User: I have a nanobody designed against RaiA, a ribosome-associated translation inhibitor from the Parcubacteria group.

Target: MQINIKATNLDLTPAIREYIETKIGSLKRFLKRFEDKSEVEVFVEIARTTKHHRKGNVFNAEATFSIGKKIFRAEHSDWDIRVAIDRVRDKLQEEINEYKEMKIEKYRKR

Starting binder: QVQLQESGGGLVQAGDSLRLSCAASGRTSGIKVMGWFRQAPGKEREFVAASFFRNLVADSVKGRFTISRNNAKNTVYLQMNSLKPEDTAVYYCVAVENYPVVDLGAEESYDYWGQGTQVTVSS

Predicted structure:
Amino acid sequence: MQINIKATNLDLTPAIREYIETKIGSLKRFLKRFEDKSEVEVFVEIARTTKHHRKGNVFNAEATFSIGKKIFRAEHSDWDIRVAIDRVRDKLQEEINEYKEMKIEKYRKR
Amino acid sequence: QVQLQESGGGLVQAGDSLRLSCAASGRTSGIKVMGWFRQAPGKEREFVAASFFRNLVADSVKGRFTISRNNAKNTVYLQMNSLKPEDTAVYYCVAVENYPVVDLGAEESYDYWGQGTQVTVSS
């Protein structure tokens, strides 16, 4: 798994980078069998949605990858960037699990 | 409300190169994926390439075809090298807004289709 990070309207500090790599990187074990022929690249974008961070959802996190022609994507906004990243990771794990379950179900029907 | 216009098709010999272009016009701000399908005579349409947050080409053309995109011009390009007679087809530009869970190889994933441009590769 390779993780590419883009930040818009906020500084990508070493602490935030490490948090993203740890949290999104935790998906690696669920993707291992799909990386035999090509490494999965995950594109993460984090952004500050307003210049004033005192009210409402201030930050957005988004992550996207593909397995062959299938696209996986999640986003979440929160005033805490780490919470936004956590939610994105959880949503992607659910999408990966649903994808695996669909493939197992098709196998059983055959 | 998006129109796609292909150009660059034609007749070439095996081993030659061609570059296809597709310009999107209209309400283009929401387009997330642009790409190419092709249909050879007597065959079904097949996925060739897509440009989205990355570039992807079909296995059958990997190493010979590349896709690139100029977002400022809303234009996608297909560089076709080392052309073979089996590449003879009508090439369709395709596009879709937004990423619901999308299978890039499925025709029904794309809302917008160009008229097609003929590529003919003689032996």

How does it sit on the target?

Reply: The prediction finds no reliable placement for it. All structures and binding outcomes here are computed, and none is measured. Residues are numbered sequentially along each chain, without an antibody scheme. Substitutions are always in the binder, and each mutant is compared with the template, the best design so far.

User: Does R54Y/D103W gain or lose affinity?

Reply: It is predicted to lose affinity. Aromatic rings replace charged side chains in CDR2 and CDR3. Neither mutant nor template settles on the target, so contacts cannot explain the loss.

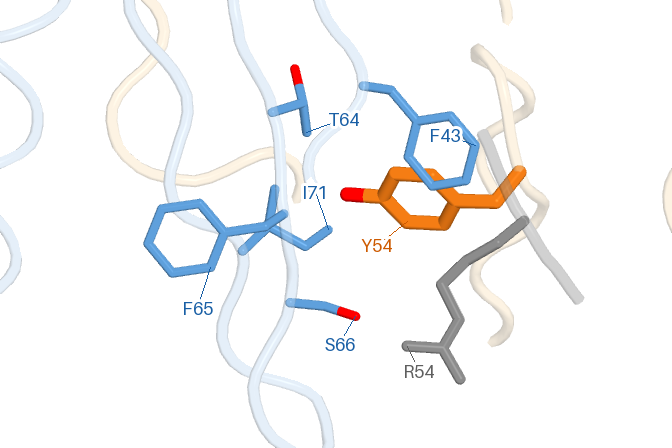
R54Y near target Phe43, Thr64 and Ser66, with the old side chain gray, the new one orange and target residues blue. The close-ups each come from a single predicted structure, whose polar contacts are dashed; the text counts only contacts that most of the models share.

User: Categorise F53Y/R54F/D103H: affinity-enhancing, reducing or neutral.

Reply: Affinity-reducing, as modelled. CDR2 gains a hydroxyl and trades a positive charge for a ring, while CDR3 loses an acid. The placement stays too uncertain to suggest a cause.

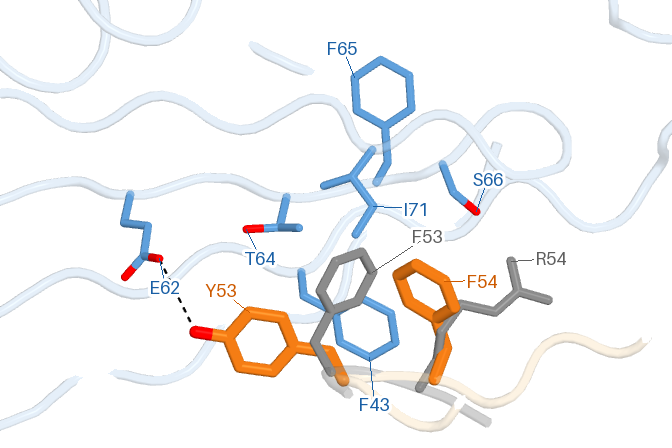
F53Y and R54F with target Phe43, Glu62, Thr64 and Ser66.

User: Is R54P/L104N an improvement over the template?

Reply: No, it is a predicted step backward. Proline restricts the CDR2 backbone and asparagine removes a hydrophobic side chain from CDR3, but there is still no dependable interface to interpret.

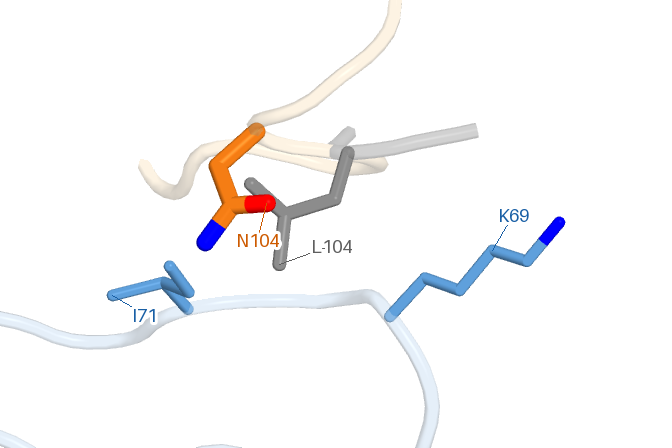
L104N with target Lys69 and Ile71.

User: Explain what F52M/F53L does to binding.

Reply: It is expected to impair binding. Two neighbouring CDR2 rings become more flexible hydrophobic side chains. The binder again finds no clear position, leaving the reason open.

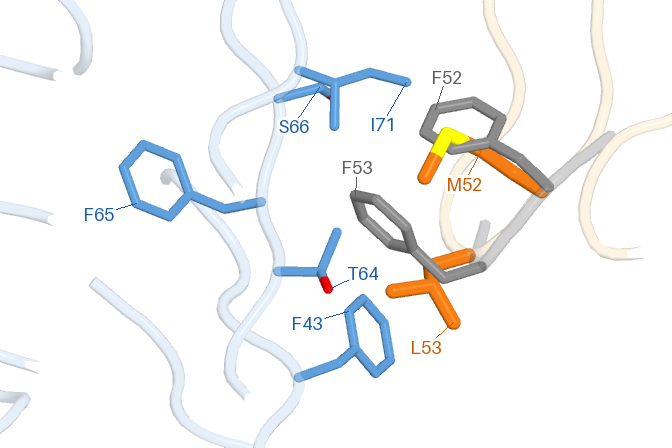
F52M and F53L with target Phe43, Thr64, Phe65 and Ile71.

User: Which way does affinity move with F53L/V102P/G105N?

Reply: Down, by prediction. CDR2 loses a ring, and CDR3 loses a backbone NH and a flexible glycine. Without a trustworthy pose, none of these can be singled out, and the starting design remains the template.

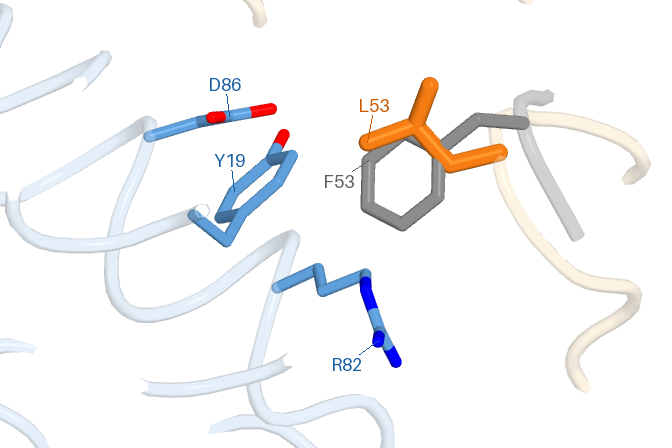
F53L with target Tyr19, Arg82 and Asp86, the old binder laid onto the new pose.

User: How would you categorise Y99F/P100G?

Reply: Strongly affinity-enhancing in the prediction. A well-defined pose appears where there was none. In CDR3, Phe99 lies against target Ile71 and Arg73, and Gly100 forms a backbone-to-backbone hydrogen bond with that arginine.

Removing the hydroxyl may suit the ring to the nonpolar surface of these side chains, while glycine may free the loop to lie along the target's strand. The two changes arrive together, so the credit is shared. This mutant becomes the template.

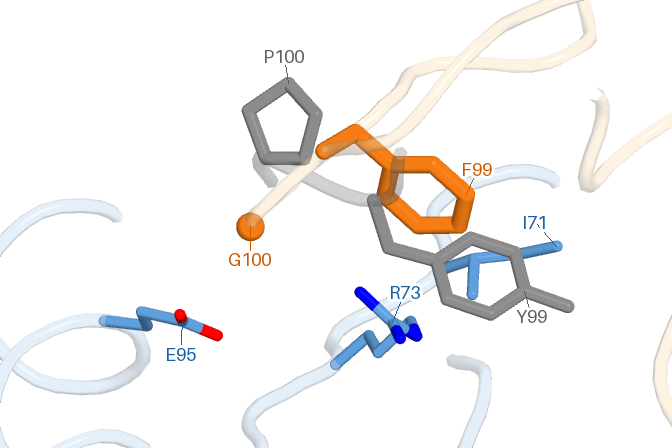
Y99F and P100G with target Ile71, Arg73 and Glu95, the old binder laid onto the new pose.

User: Does R54Y/G100F improve on that?

Reply: No, modelled binding weakens. In CDR2, Arg54 had a salt bridge to target Glu41, whereas Tyr54 touches and hydrogen-bonds to target Ser66. Phe100 keeps the backbone bond to target Arg73 without adding any packing. Binder Phe53 also loses contact with target Phe65 and Ile71. The lost charge pair and packing plausibly outweigh the new contact.

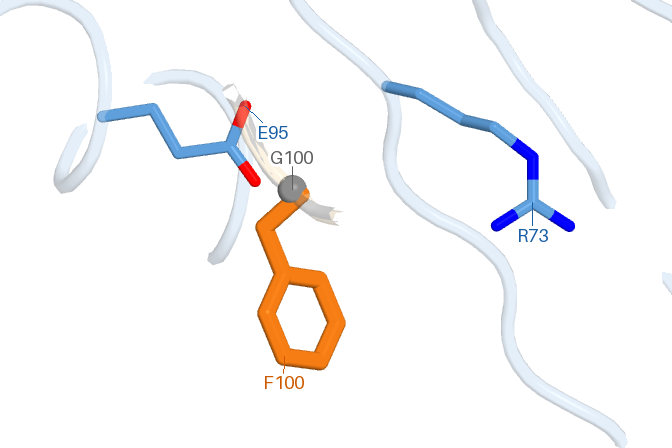
G100F with target Arg73 and Glu95.

User: What does V33I/L56F do to binding?

Reply: It is predicted to enhance binding. In CDR1, Val33 had no lasting contact, while the longer Ile33 just reaches target Ile71. In CDR2, Leu56 only grazed target Gly68 and Lys69, but Phe56 rests on target Ser66 and Ile71. Both larger side chains approach the same isoleucine, probably covering more of its hydrophobic surface. Both carry forward.

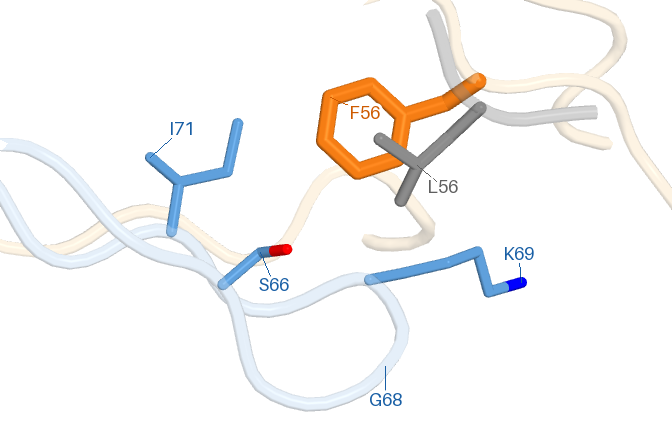
L56F with target Ser66, Gly68, Lys69 and Ile71.

User: Is affinity gained or lost with F52Y/V57Y?

Reply: Neither; predicted affinity is about unchanged. In CDR2, Tyr52 keeps the phenylalanine's contacts with target Thr64 and Ile71 but loses the one with Arg73, and its hydroxyl finds no partner on the target. Tyr57 brushes target Lys69, where valine made no regular contact. These small differences may cancel, and the template stays.

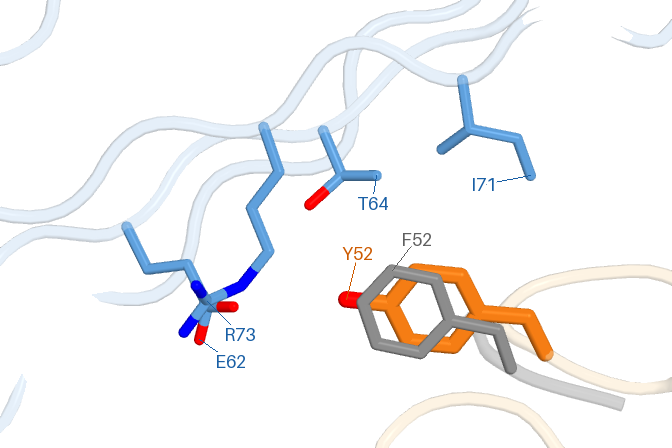
F52Y with target Glu62, Thr64, Ile71 and Arg73.

User: Which category fits F52Y/F53L/S109D?

Reply: Affinity-enhancing, as computed. The pose shifts, and Tyr52 now hydrogen-bonds to target Glu62, keeping contact with Thr64 and Arg73 while leaving Ile71. The smaller Leu53 retains target Phe43 and Thr64 but gives up Phe65 and Ile71. In CDR3, Asp109 forms a salt bridge with target Lys106, where serine had no stable partner. Binder Ile33 settles against target Ile71 as binder Val102 loses its packing there.

The new polar pairings may account for the gain. F52Y brought no net benefit alongside V57Y, so its value may depend on its neighbours. All three substitutions enter the template.

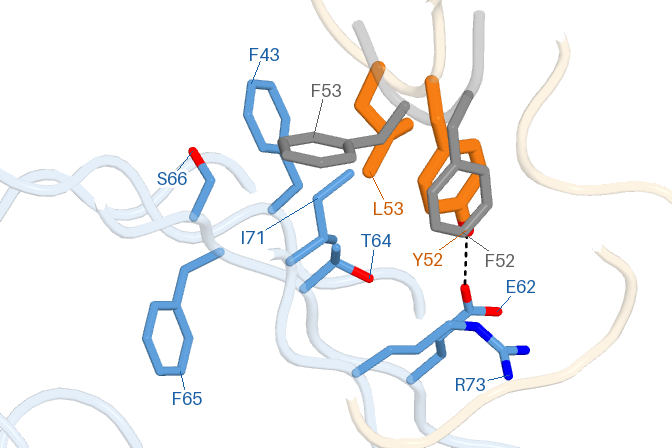
F52Y and F53L with target Phe43, Glu62, Thr64, Ile71 and Arg73.

User: Is L53Y/F99N better than the template?

Reply: No, it is a large predicted step backward. Tyr53 keeps leucine's contacts, adds target Phe65 and hydrogen-bonds to both the side chain and backbone of target Ser66. However, Asn99 only skims target Arg73, where phenylalanine lay against both Ile71 and Arg73. The binder shifts, with its Tyr52 contacting target Ile71 and its Ile33 pulling away. A small polar amide probably cannot replace the ring's packing, even with extra hydrogen bonds elsewhere.

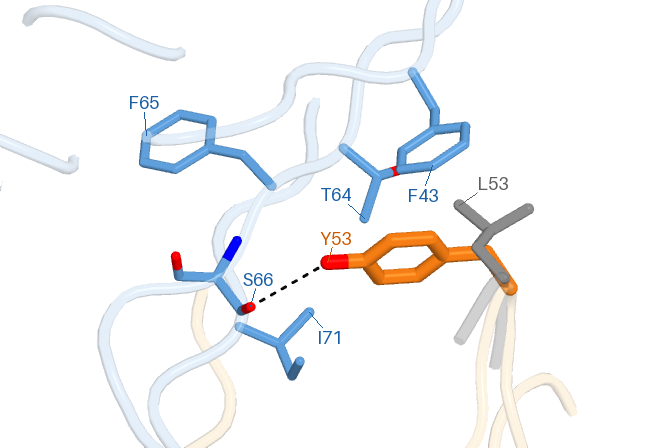
L53Y with target Phe43, Thr64, Phe65 and Ser66.

User: Explain the effect of V101I/D103S.

Reply: It leaves modelled binding about the same. In CDR3, Ile101 keeps valine's contacts with target Phe72 and Glu95 but loses both packing and a backbone hydrogen bond with target Tyr107. Ser103 replaces aspartate's packing and salt bridge with a hydrogen bond to the same target Lys70. Keeping a hydrophobic group and a polar partner may be enough, though the contacts do not show why the losses cost so little. The template is retained.

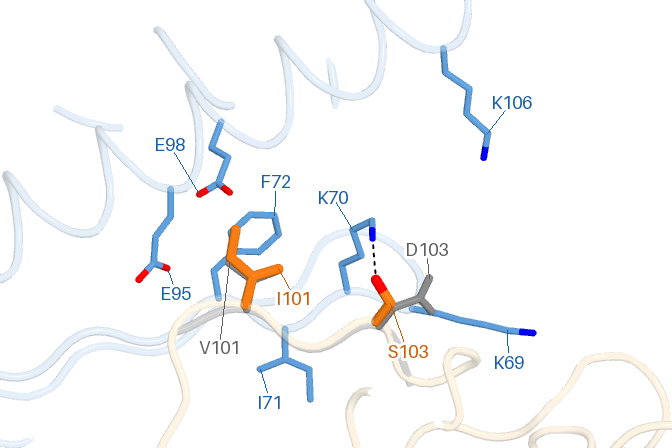
V101I and D103S with target Lys70, Phe72 and Glu95.

User: Does F99Y/D103N/L104A raise or lower affinity?

Reply: It sharply lowers predicted affinity, and the pose becomes unreliable. In the template, Phe99 covers target Ile71 and Arg73, and Asp103 pairs with target Lys70. Leu104 lies against target Lys69 and Ile71, with a backbone bond to Lys69. The mutant restores the starting hydroxyl, removes a charge and trims a hydrophobic side chain. Since serine was tolerated at 103, the other two changes are likelier causes, but neither is isolated.

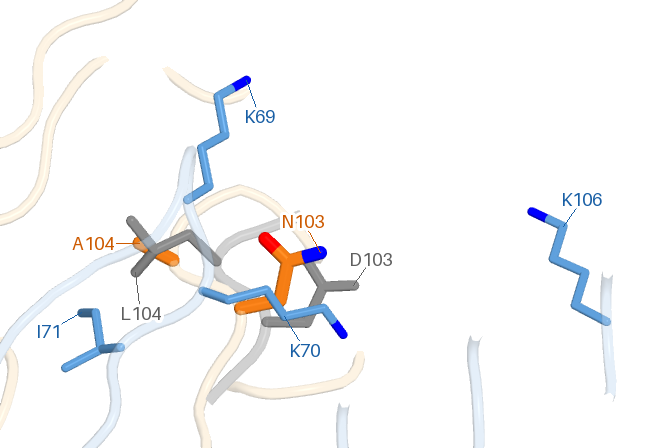
D103N and L104A with target Lys69, Lys70, Ile71 and Lys106.

User: Categorise G100Q/V101P/D109S.

Reply: Strongly affinity-reducing, by prediction. Gln100 loses glycine's backbone bond to target Arg73 and makes only glancing contacts. Pro101 touches target Lys70 and Phe72 but gives up Glu95 and Tyr107, including the backbone bond to the latter. Ser109 loses the salt bridge to target Lys106.

The pose moves too. Binder Val102 regains target Ile71, but binder Ile33, Tyr52 and Asp103 lose their respective contacts with target Ile71, Thr64 and Lys70. Together, the changes seem to disturb how CDR3 lines up with the target's strand.

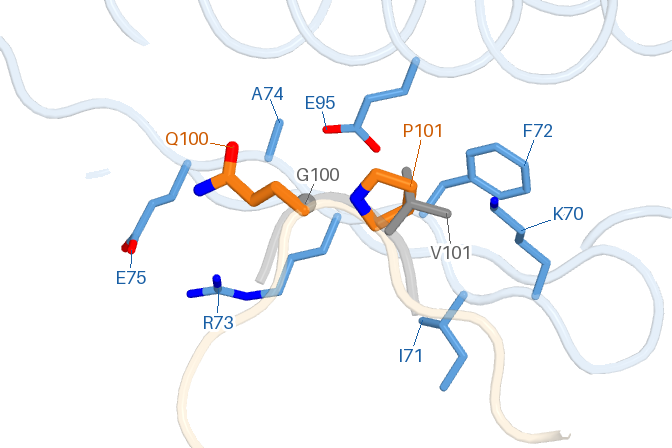
G100Q and V101P with target Lys70, Phe72, Arg73 and Glu95.

User: Is K32R/G100P an improvement?

Reply: No, it is expected to bind less well. In CDR1, Arg32 keeps a positive charge close to target Arg73, just as lysine did. Pro100 preserves the backbone bond to that arginine, presumably through its carbonyl. With the contacts essentially unchanged, they do not explain the loss, although a stiffer CDR3 could contribute.

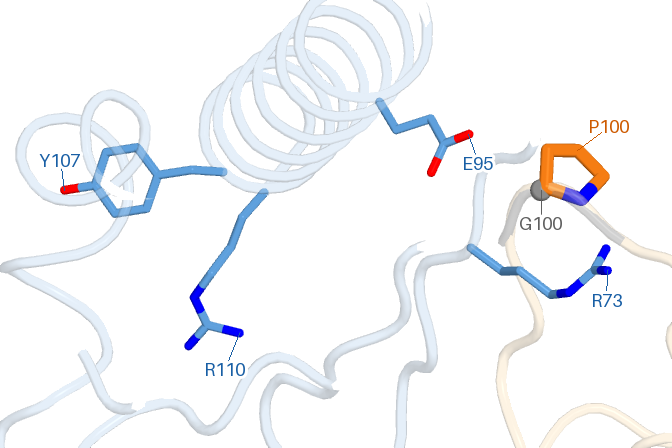
G100P with target Arg73, Glu95 and Tyr107.

User: What does I33L/F56V do to binding?

Reply: It impairs predicted binding. Leu33 only grazes target Ile71, which isoleucine met firmly, and Val56 loses the ring's contacts with target Ser66 and Ile71. As the pose shifts, binder Val102 picks up target Ile71, but framework Phe47 leaves target Lys69. Shape and reach seem to matter here, since both replacements are still hydrophobic.

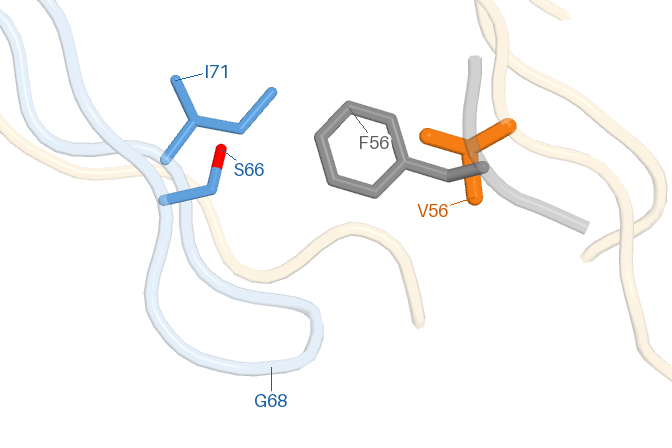
F56V with target Ser66, Gly68 and Ile71.

User: Which design is best overall?

Reply: The one carrying V33I/F52Y/F53L/L56F/Y99F/P100G/S109D. It has a well-defined modelled interface and is predicted to bind far better than the start.

Final binder: QVQLQESGGGLVQAGDSLRLSCAASGRTSGIKIMGWFRQAPGKEREFVAASYLRNFVADSVKGRFTISRNNAKNTVYLQMNSLKPEDTAVYYCVAVENFGVVDLGAEEDYDYWGQGTQVTVSS

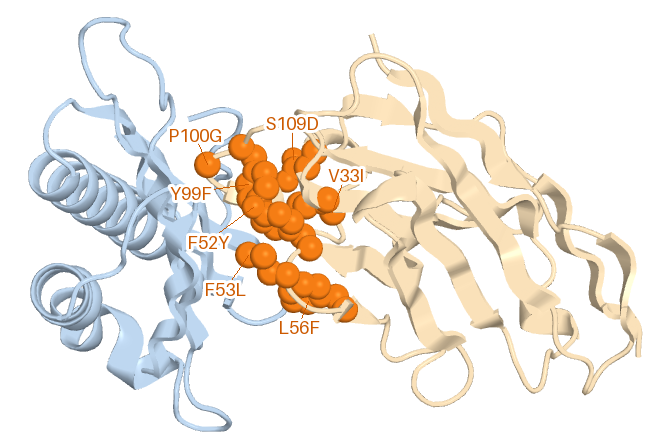
The whole final complex, with the target pale blue, the binder pale orange and side chains that differ from the start as orange spheres.

User: What does this target want from a binder?

Reply: The predictions favor a CDR3 running along target residues Lys69 to Arg73, held by backbone hydrogen bonds from binder Gly100, Val102 and Leu104. Target Ile71 is the hydrophobic centre, surrounded by binder Ile33, Phe56, Phe99 and Leu104. Valine or isoleucine at binder position 101 suits target Phe72.

In CDR2, they favor Leu53 against target Phe43 and Thr64, with Tyr52 and Arg54 hydrogen-bonding to target Glu62 and Ser66. Acidic side chains complement the target's basic ones: binder Asp103, Asp109 and Asp111 pair with target Lys70, Lys106 and Arg108 respectively, though serine appears acceptable at 103.

They disfavor polar groups at binder position 99, replacing Gly100, proline at 101, and smaller side chains at 56 or 104. Each of these was changed alongside something else, so the individual contributions remain inferences.